# Shaping an antibody against pyridoxal kinase

Our target is pyridoxal kinase from Pasteurellaceae: MKNVLSIQSHVVYGFAGNKSATFPMQLLGVDVWALNTVQFSNHTQYGKWTGMVIPQEQIREIVTGLDNIEKLQECDALLSGYLGSPEQVDQILYTLEQIKNTTQMQFIYAIL

We start from this antibody Fv: VH: QVQLQQSGTELKKPGASVKISCKATGYSITDHRMEWIKQRPGHGLEWIGEIFLLLGYINYNENFKGKATFTANTSSNTVYMQLSSLTSEDSAVYYCARASSTKGLDYWGQGTLVTVSA VL: DIVMTQSQKFMSTSVGDRVSVTCKASQNVYKYVAWYQEKPGQSPKTLIYSASTRYSGVPDRFTGSASGTDFTLTITNVQSEDLAEYFCQQYYRSPYTFGGGTKLEIK

Predicted structure:
Amino acid sequence: MKNVLSIQSHVVYGFAGNKSATFPMQLLGVDVWALNTVQFSNHTQYGKWTGMVIPQEQIREIVTGLDNIEKLQECDALLSGYLGSPEQVDQILYTLEQIKNTTQMQFIYAIL
Amino acid sequence: QVQLQQSGTELKKPGASVKISCKATGYSITDHRMEWIKQRPGHGLEWIGEIFLLLGYINYNENFKGKATFTANTSSNTVYMQLSSLTSEDSAVYYCARASSTKGLDYWGQGTLVTVSA
Amino acid sequence: DIVMTQSQKFMSTSVGDRVSVTCKASQNVYKYVAWYQEKPGQSPKTLIYSASTRYSGVPDRFTGSASGTDFTLTITNVQSEDLAEYFCQQYYRSPYTFGGGTKLEIK
């Protein structure tokens, strides 16, 4: 397992989602394709934050973009963060289908 | 060839339940989402919900929570929908269909007529 | 919930004509719209997906198009076998809602 598409949150301050996972995995020799579902100042447990949620369609279009350059077929695993809503699951369903159409991906990991 | 074969017509009394089967051939039900659709004359088509065994995921339309329950038997490659506490409003044709996030509903079952009458 | 509205419940046409079935989404669904054909006594069949892409085996005379939240199924050179009810559906966000349907009659 060398190439991992990671669909998780991103925070500027602190450690959550892709912010916490990407660099450690890369030090271990995994190429992490970080797809951020949000761009927030900090995790929401602080009670206040700023930033934007990346629209569901934009997440799907980014996955399509990887397929357009013929790199989606090189994805070995799909990693997802917490799936707390049907919309978040819809993003994963789209991504999984696109990967399976181009490769025999062996591993799926989702925090349900 | 992908096919979805549904169980036959059901005649039920109010208050009963019914379990409709949808047997898939030509693919594994674990690898694709299965959706259920209700069709009443004059009411068009209603999306009931979906099941995706690969992720252990079930999503019901809010209007059908408590009415519909999805289950599956992977060894028989069959998905089931149970409708509980039947009323005349549940009289309809029910379809199972295989869903794709990119291609919509690509294969449909033949439909199961459920009639609820006193 | 996203509402899909087919304002034309019935349409009548003749063989060889051009007809358009319309569908409006209550909010942006991007390209995630499908069109289904239900012939009398048969289960529905997918004609169009992604708003404008024909499903395999669907004749060229069926064309899907989109402008914002307005979606159109156009049938050119209508044939007698096109007698059916046509439904749009959005599959962008659950619940994946359908239009009310448009019955096409052929003279």
């Amino acid at each position: 397992m060398k190439n991992v598409l990671s669909i998780q949150s991103h925070v500027v301050y602190g450690f959550a989602g892709n912010k916490s996972a990407t660099f450690p995995m890369q030090l271990l020799g995994v190429d992490v394709w970080a797809l951020n579902t949000v761009q927030f100042s900090n995790h929401t447990q602080y009670g206040k934050w700023t930033g934007m949620v990346i629209p569901q369609e934009q997440i799907r279009e980014i996955v399509t973009g990887l397929d357009n350059i013929e790199k989606l077929q090189e994805c070995d695993a799909l990693l997802s963060g917490y799936l707390g809503s049907p919309e978040q699951v819809d993003q994963i369903l789209y991504t999984l289908e696109q990967i399976k159409n181009t490769t025999q991906m062996q591993f799926i990991y989702a925090i349900l | 060839q992908v096919q979805l074969q549904q169980s036959g017509t059901e005649l039920k009394k109010p208050g009963a339940s019914v379990k409709i089967s949808c047997k898939a051939t030509g693919y594994s039900i674990t690898d694709h989402r299965m959706e259920w659709i209700k069709q009443r004359p004059g009411h068009g088509l209603e999306w009931i919900g979906e099941i995706f065994l690969l992720l252990g995921y079930i999503n019901y339309n809010e209007n059908f929570k408590g009415k519909a329950t999805f289950t599956a038997n992977t060894s028989s490659n069959t998905v089931y929908m149970q409708l509980s506490s039947l009323t005349s409003e549940d009289s309809a044709v029910y379809y199972c269909a295989r869903a794709s996030s990119t291609k919509g509903l690509d294969y449909w079952g033949q439909g199961t007529l459920v009639t609820v009458s006193a | 919930d996203i509402v899909m509205t087919q304002s034309q419940k019935f349409m009548s046409t003749s063989v060889g004509d051009r007809v358009s079935v319309t569908c409006k989404a209550s909010q942006n669904v991007y390209k995630y719209v499908a069109w289904y054909q239900e012939k009398p006594g048969q289960s529905p069949k997918t004609l169009i997906y992604s708003a404008s892409t024909r499903y395999s085996g669907v004749p060229d005379r069926f064309t899907g198009s989109a402008s914002g939240t307005d979606f159109t199924l156009t049938i050119t050179n209508v044939q007698s076998e096109d007698l059916a009810e046509y439904f749009c559906q959005q599959y962008y966000r659950s619940p994946y809602t359908f239009g009310g349907g448009t019955k096409l009659e052929i003279k």

The site is mostly helical. Target residues V89, I92, L93 and Y94 offer hydrophobic surface, E57, D90 and E97 bring negative charge, and R60 and K100 bring positive charge.

Antibody residues carry H: or L: for the heavy or light chain, target residues have no prefix, and numbering runs sequentially along each chain. All structures and binding outcomes here are computational estimates, and none has been measured.

## 1. H:Y57→F/L:Y92→K

We begin with a large predicted loss against the starting design. Originally, H:Y57 rests on V89, while L:Y92 lies against Q56 and R60 and hydrogen-bonds to the E57 backbone. Lysine might be repelled by R60, but this candidate cannot be placed reliably, so that remains a guess.

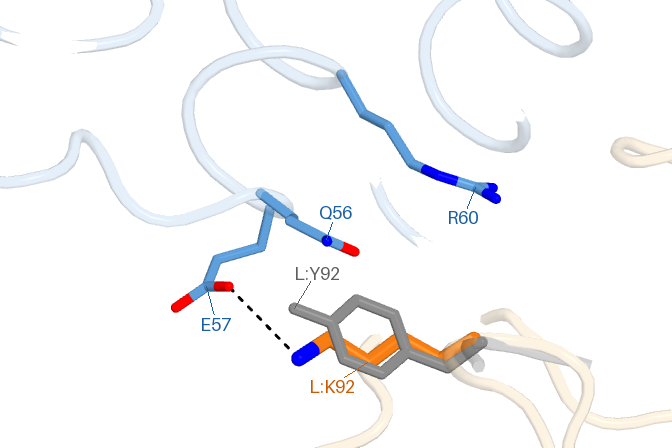
L:Y92→K, with the old side chain gray, the new one orange, and target residues Q56, E57 and R60 blue. These views use one predicted model apiece and draw its polar contacts as dashes; the description keeps to bonds found in a majority of the models.

## 2. H:D31→E/H:L55→Y

This pair gives a predicted loss. Beforehand, H:D31 only grazes K100, and H:L55 brushes hydrophobic residues including I92 and L93. Both replacements are larger, but without a dependable structure we cannot tell whether crowding is responsible.

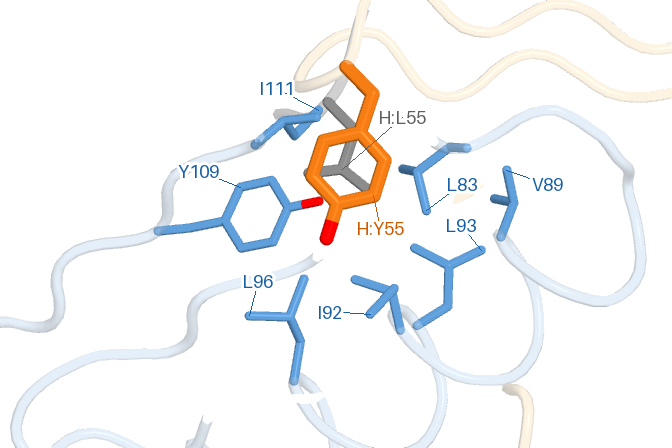
H:L55→Y among target residues including V89, I92, L93 and Y109.

## 3. H:S100→R/L:Y91→R

Introducing these arginines brings a large predicted loss. H:S100 normally hydrogen-bonds to E97, and L:Y91 lightly touches R60. No clear pose emerges; perhaps arginine is too long for the serine's place, or unwelcome beside positive R60.

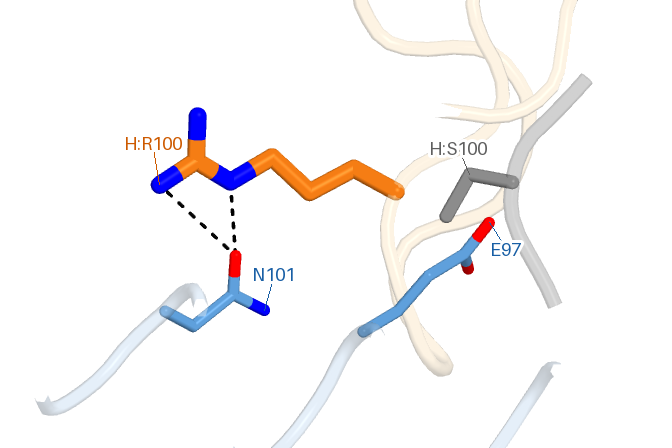
H:S100→R beside target residues E97 and N101.

## 4. H:Y57→F/L:Y32→L/L:Y92→N

Here too the predicted loss is large. L:Y32 and L:Y92 ordinarily combine packing with hydrogen bonding around E57 and R60. Leucine lacks the hydroxyl and both replacements lack the ring, which may matter, although the new arrangement is uncertain.

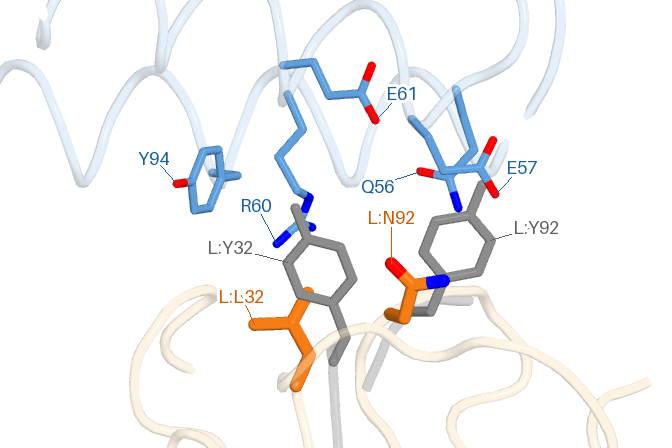
L:Y32→L/L:Y92→N with target residues including Q56, E57 and R60.

## 5. L:Y30→G/L:K31→N/L:Y91→L

A large predicted loss follows these light-chain mutations. Glycine removes the ring that L:Y30 lays against E57, whereas L:K31 has no lasting contact to lose and L:Y91 only a marginal one. That makes L:Y30 a suspect, though we have no trustworthy pose to check.

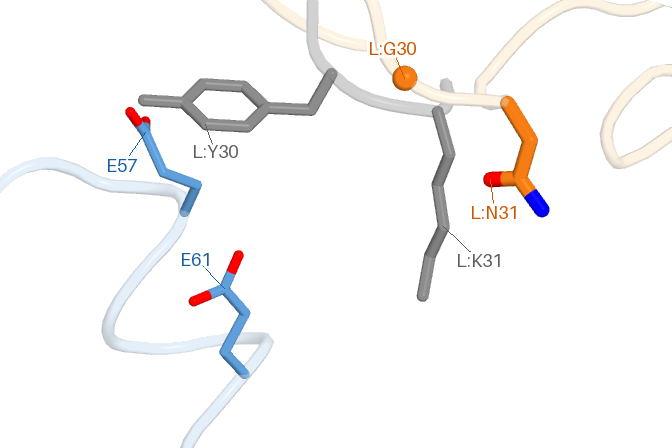
L:Y30→G/L:K31→N near target residues E57 and E61.

## 6. H:S100→T/L:Y32→K/L:Y91→V

The result is another large predicted loss. Lysine could in principle pair with E57, but it sacrifices the L:Y32 ring and brings positive charge toward R60. Threonine adds a branch where H:S100 meets E97. The candidate's own contacts remain unresolved.

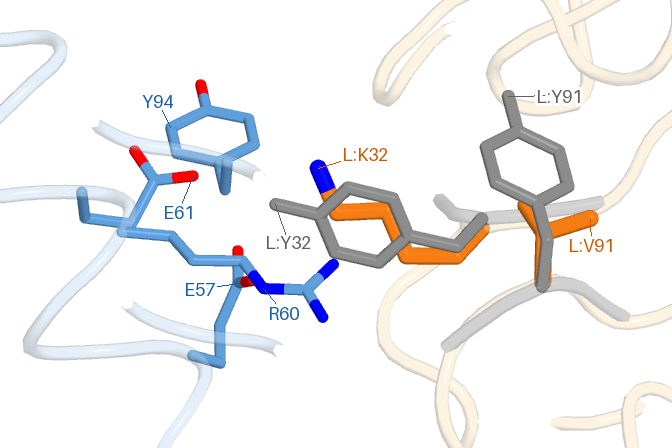
L:Y32→K/L:Y91→V laid onto the earlier design's pose, near target residues E57, R60, E61 and Y94.

## 7. H:T30→I/H:S101→A/L:Y96→R

This candidate delivers a predicted gain and becomes the current lead, carrying all three mutations forward. Where L:Y96 packs and hydrogen-bonds with D90, arginine forms a salt bridge. H:A101 keeps the serine's Y94 contact and backbone hydrogen bond to E97, and position H:30 makes no stable contact either way.

Elsewhere, H:L55 picks up Y109, H:T102 adds a backbone hydrogen bond to E97, and H:L54 leaves I108. The new charge pair is a plausible explanation, but no mutation is tested alone.

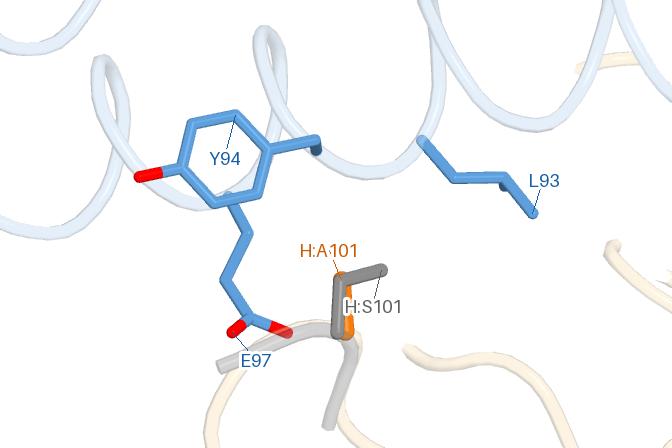
H:S101→A beside target residues L93, Y94 and E97.

## 8. H:D31→N/H:N59→A

Against the new lead, we get a predicted loss. In that lead, H:D31 holds K100 through a salt bridge and a backbone hydrogen bond; neutral asparagine hardly reaches it. Alanine gives up a faint touch on P86, and L:Y32 stops packing against E57. The missing charge probably contributes.

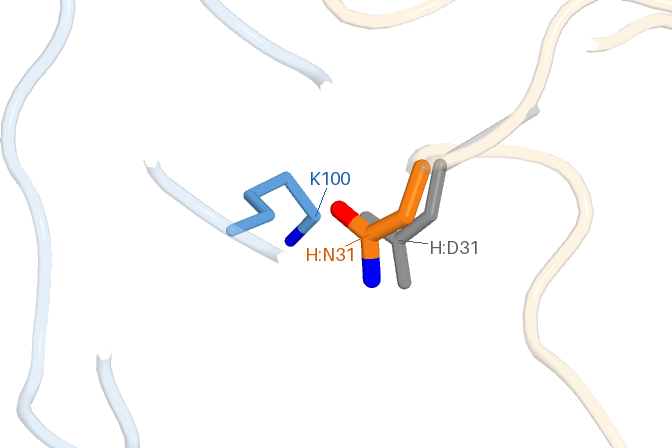
H:D31→N with target residue K100.

## 9. H:R33→A/H:Y57→L/L:Y92→Q

Together these produce a large predicted loss. They shrink the side chains covering L93, V89 and the Q56, E57 and R60 patch, respectively. Reduced packing is a reasonable inference, although the complex has no convincing predicted arrangement.

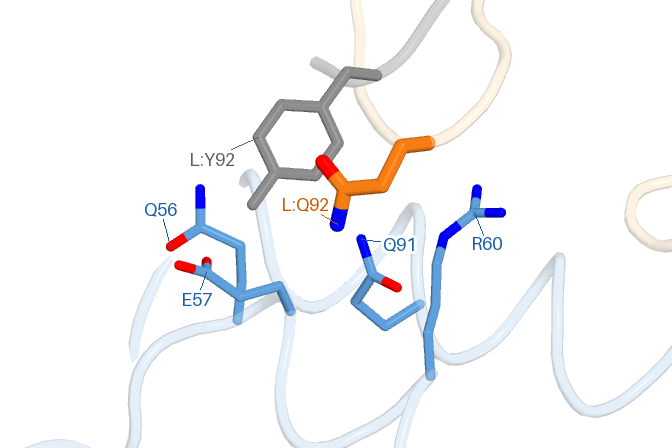
L:Y92→Q near target residues Q56, E57, R60 and Q91.

## 10. H:R33→Q/H:A99→L

Now we see a predicted gain, and both mutations join the current lead. Glutamine preserves arginine's contact with L93, and leucine reaches that same residue where alanine makes no steady contact. H:L54 gains Y109 and H:L55 gains L83 and V89, although H:D31 loses its backbone hydrogen bond to K100. Fuller burial of hydrophobic surface may explain the pair's benefit.

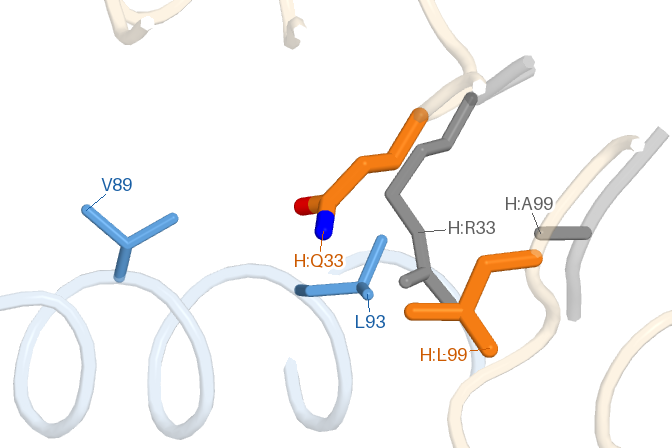
H:R33→Q/H:A99→L beside target residues V89 and L93.

## 11. H:L99→I/L:Y32→Q

These mutations come out as a predicted loss. Isoleucine, branching closer to the backbone than leucine, only skims L93. Glutamine loses the tyrosine's hold on E57 and scarcely meets R60, while L:Y92 also lets go of E57. Either region could account for the decline.

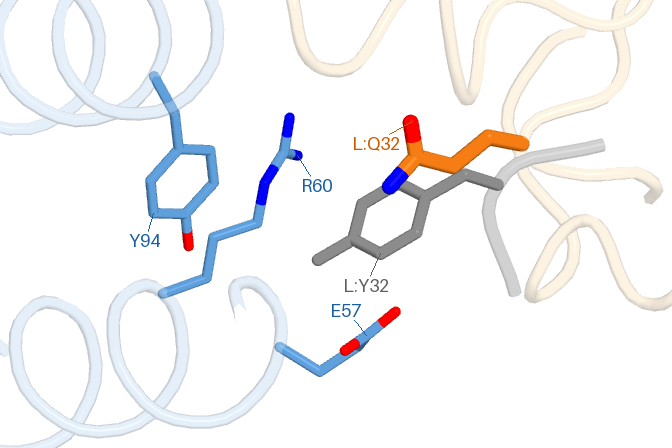
L:Y32→Q with target residues E57, R60 and Y94.

## 12. H:Y57→W/H:A101→N/H:T102→W

A large loss is predicted for this trio. In the lead, H:Y57 covers P86 and V89, while small H:A101 and H:T102 nestle against Y94. Every replacement adds bulk, suggesting crowding, but no reliable pose confirms it.

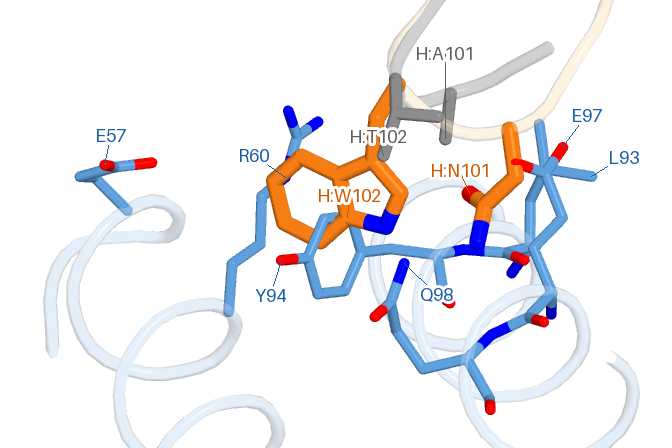
H:A101→N/H:T102→W laid onto the earlier design's pose, with target residues including L93, Y94 and E97.

## 13. H:D31→N/L:R93→N

The pair registers a predicted loss. L:N93 trades arginine's glancing contacts for a hydrogen bond to Q56, but H:N31 abandons the K100 salt bridge. H:L54 also slips off Y109, and H:L99 off L93. The added hydrogen bond apparently cannot compensate.

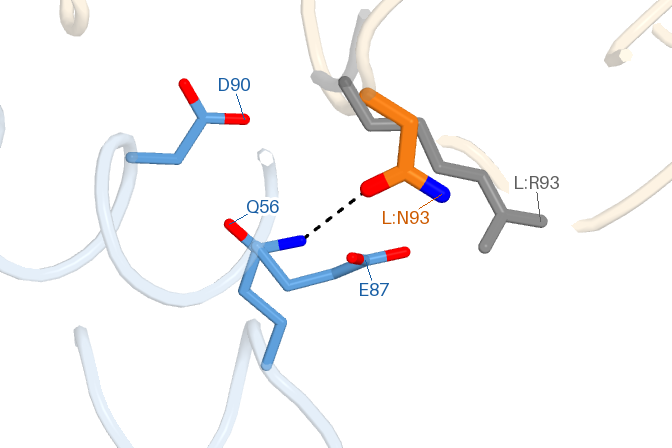
L:R93→N near target residues Q56, E87 and D90.

## 14. H:D31→E/H:S100→R/L:R96→P

This time the predicted loss is large. The original residues make polar links to K100, E97 and D90, respectively. Proline cannot sustain the D90 salt bridge and may distort its loop, though the new geometry is too uncertain to assign blame.

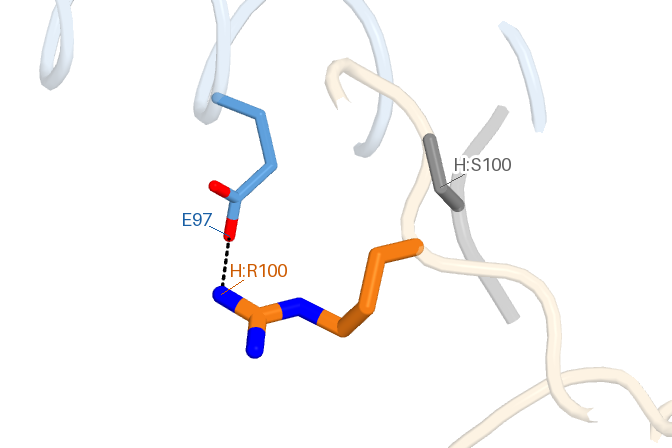
H:S100→R with target residue E97.

## 15. H:F52→V/L:Y32→G/L:R96→M

We again find a large predicted loss. The mutations remove a ring from L93, another from E57 and R60, and the positive partner of D90. With no credible placement for the candidate, we cannot separate those costs.

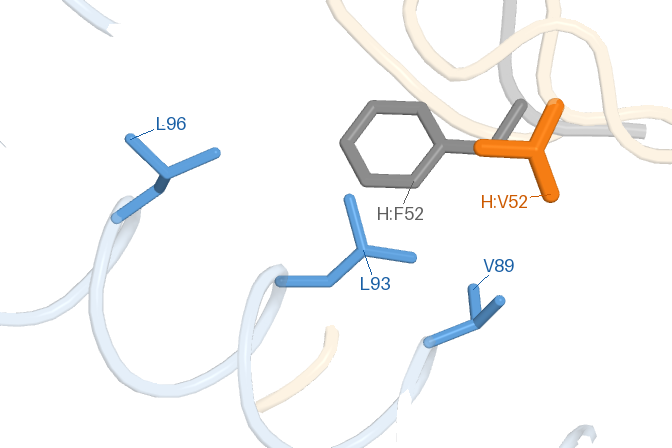
H:F52→V beside target residues V89, L93 and L96.

## 16. H:A101→R/L:Y32→Q/L:Y92→Q

This combination suffers a large predicted loss. H:R101 keeps alanine's contacts and adds a salt bridge to D90, while L:Q32 hydrogen-bonds to R60 and meets Y94. Yet neither glutamine retains E57, L:Q92 makes only faint contacts, and H:Q33 leaves L93. Losing the tyrosines plausibly outweighs the new interactions.

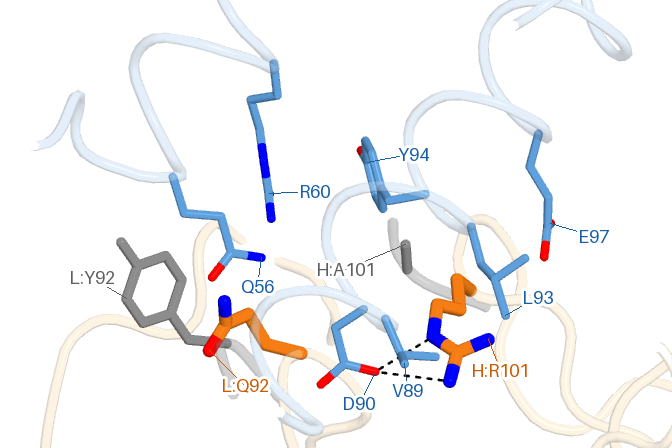
H:A101→R/L:Y92→Q among target residues including Q56, R60, D90 and Y94.

## 17. H:D31→E/H:Y57→V/L:Y32→S

The outcome is a predicted loss. Glutamate keeps the charge but loses K100, valine loses P86 and V89, and serine exchanges the tyrosine's contacts for a hydrogen bond to R60. The antibody shifts, gaining packing at E97 and Q98 while shedding some at L83, L93 and Y109, so the cause may extend beyond the mutated positions.

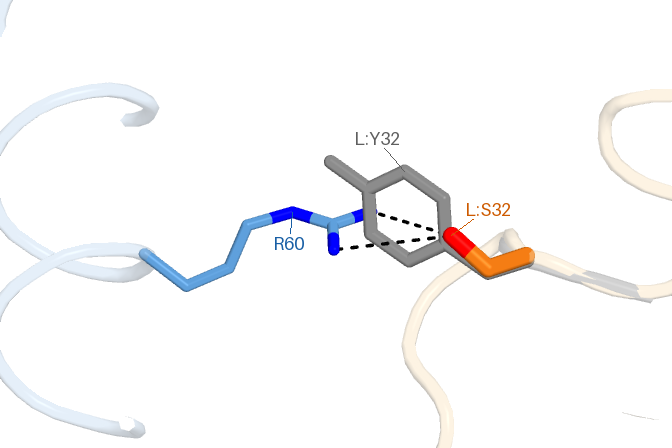
L:Y32→S near target residue R60, with the old binder laid onto the new pose.

## 18. H:L54→V/L:R96→I

These substitutions yield a large predicted loss. The shorter valine no longer reaches Y109, and isoleucine cannot pair with D90. L:S94 gains a backbone hydrogen bond to D90, seemingly too little to offset the missing salt bridge and packing.

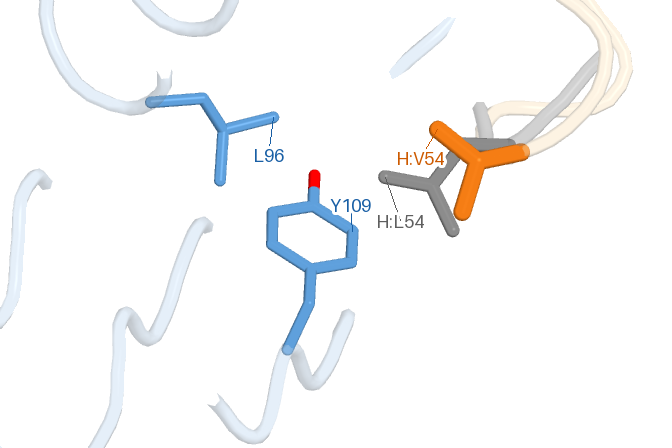
H:L54→V beside target residues L96 and Y109.

## What the target asks of a binder

The best design overall is candidate 10: VH: QVQLQQSGTELKKPGASVKISCKATGYSIIDHQMEWIKQRPGHGLEWIGEIFLLLGYINYNENFKGKATFTANTSSNTVYMQLSSLTSEDSAVYYCARLSATKGLDYWGQGTLVTVSA VL: DIVMTQSQKFMSTSVGDRVSVTCKASQNVYKYVAWYQEKPGQSPKTLIYSASTRYSGVPDRFTGSASGTDFTLTITNVQSEDLAEYFCQQYYRSPRTFGGGTKLEIK

It carries H:T30→I/H:R33→Q/H:A99→L/H:S101→A/L:Y96→R. Its predicted gain over the start is large, and confidence in its modelled interface is moderate.

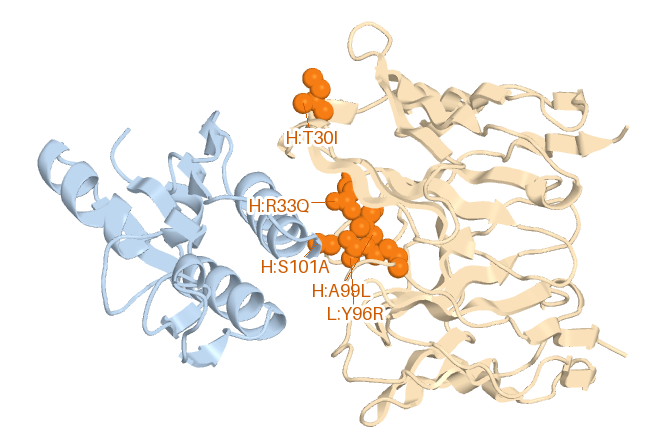
The final complex, with the target pale blue, the binder pale orange, and side chains that differ from the start as orange spheres.

Because mutations always arrive in groups, our lessons about single positions are inferences. The predictions favor close coverage of the hydrophobic surface: H:F52, H:L99 and neutral H:Q33 around L93, leucines H:L54 and H:L55 at Y109, and aromatic H:Y57 over P86 and V89. Compact residues suit H:100 to H:102, where the loop meets Y94 and E97.

Around that surface, they favor matched charges, with L:R96 facing D90 and H:D31 facing K100. They also favor tyrosines at L:30, L:32 and L:92 for the patch around E57 and R60.

The changes to avoid, on these predictions, are stripping away those rings, neutralizing the salt bridges and enlarging the compact loop residues. A new polar contact seems a poor trade when established packing is lost along the way.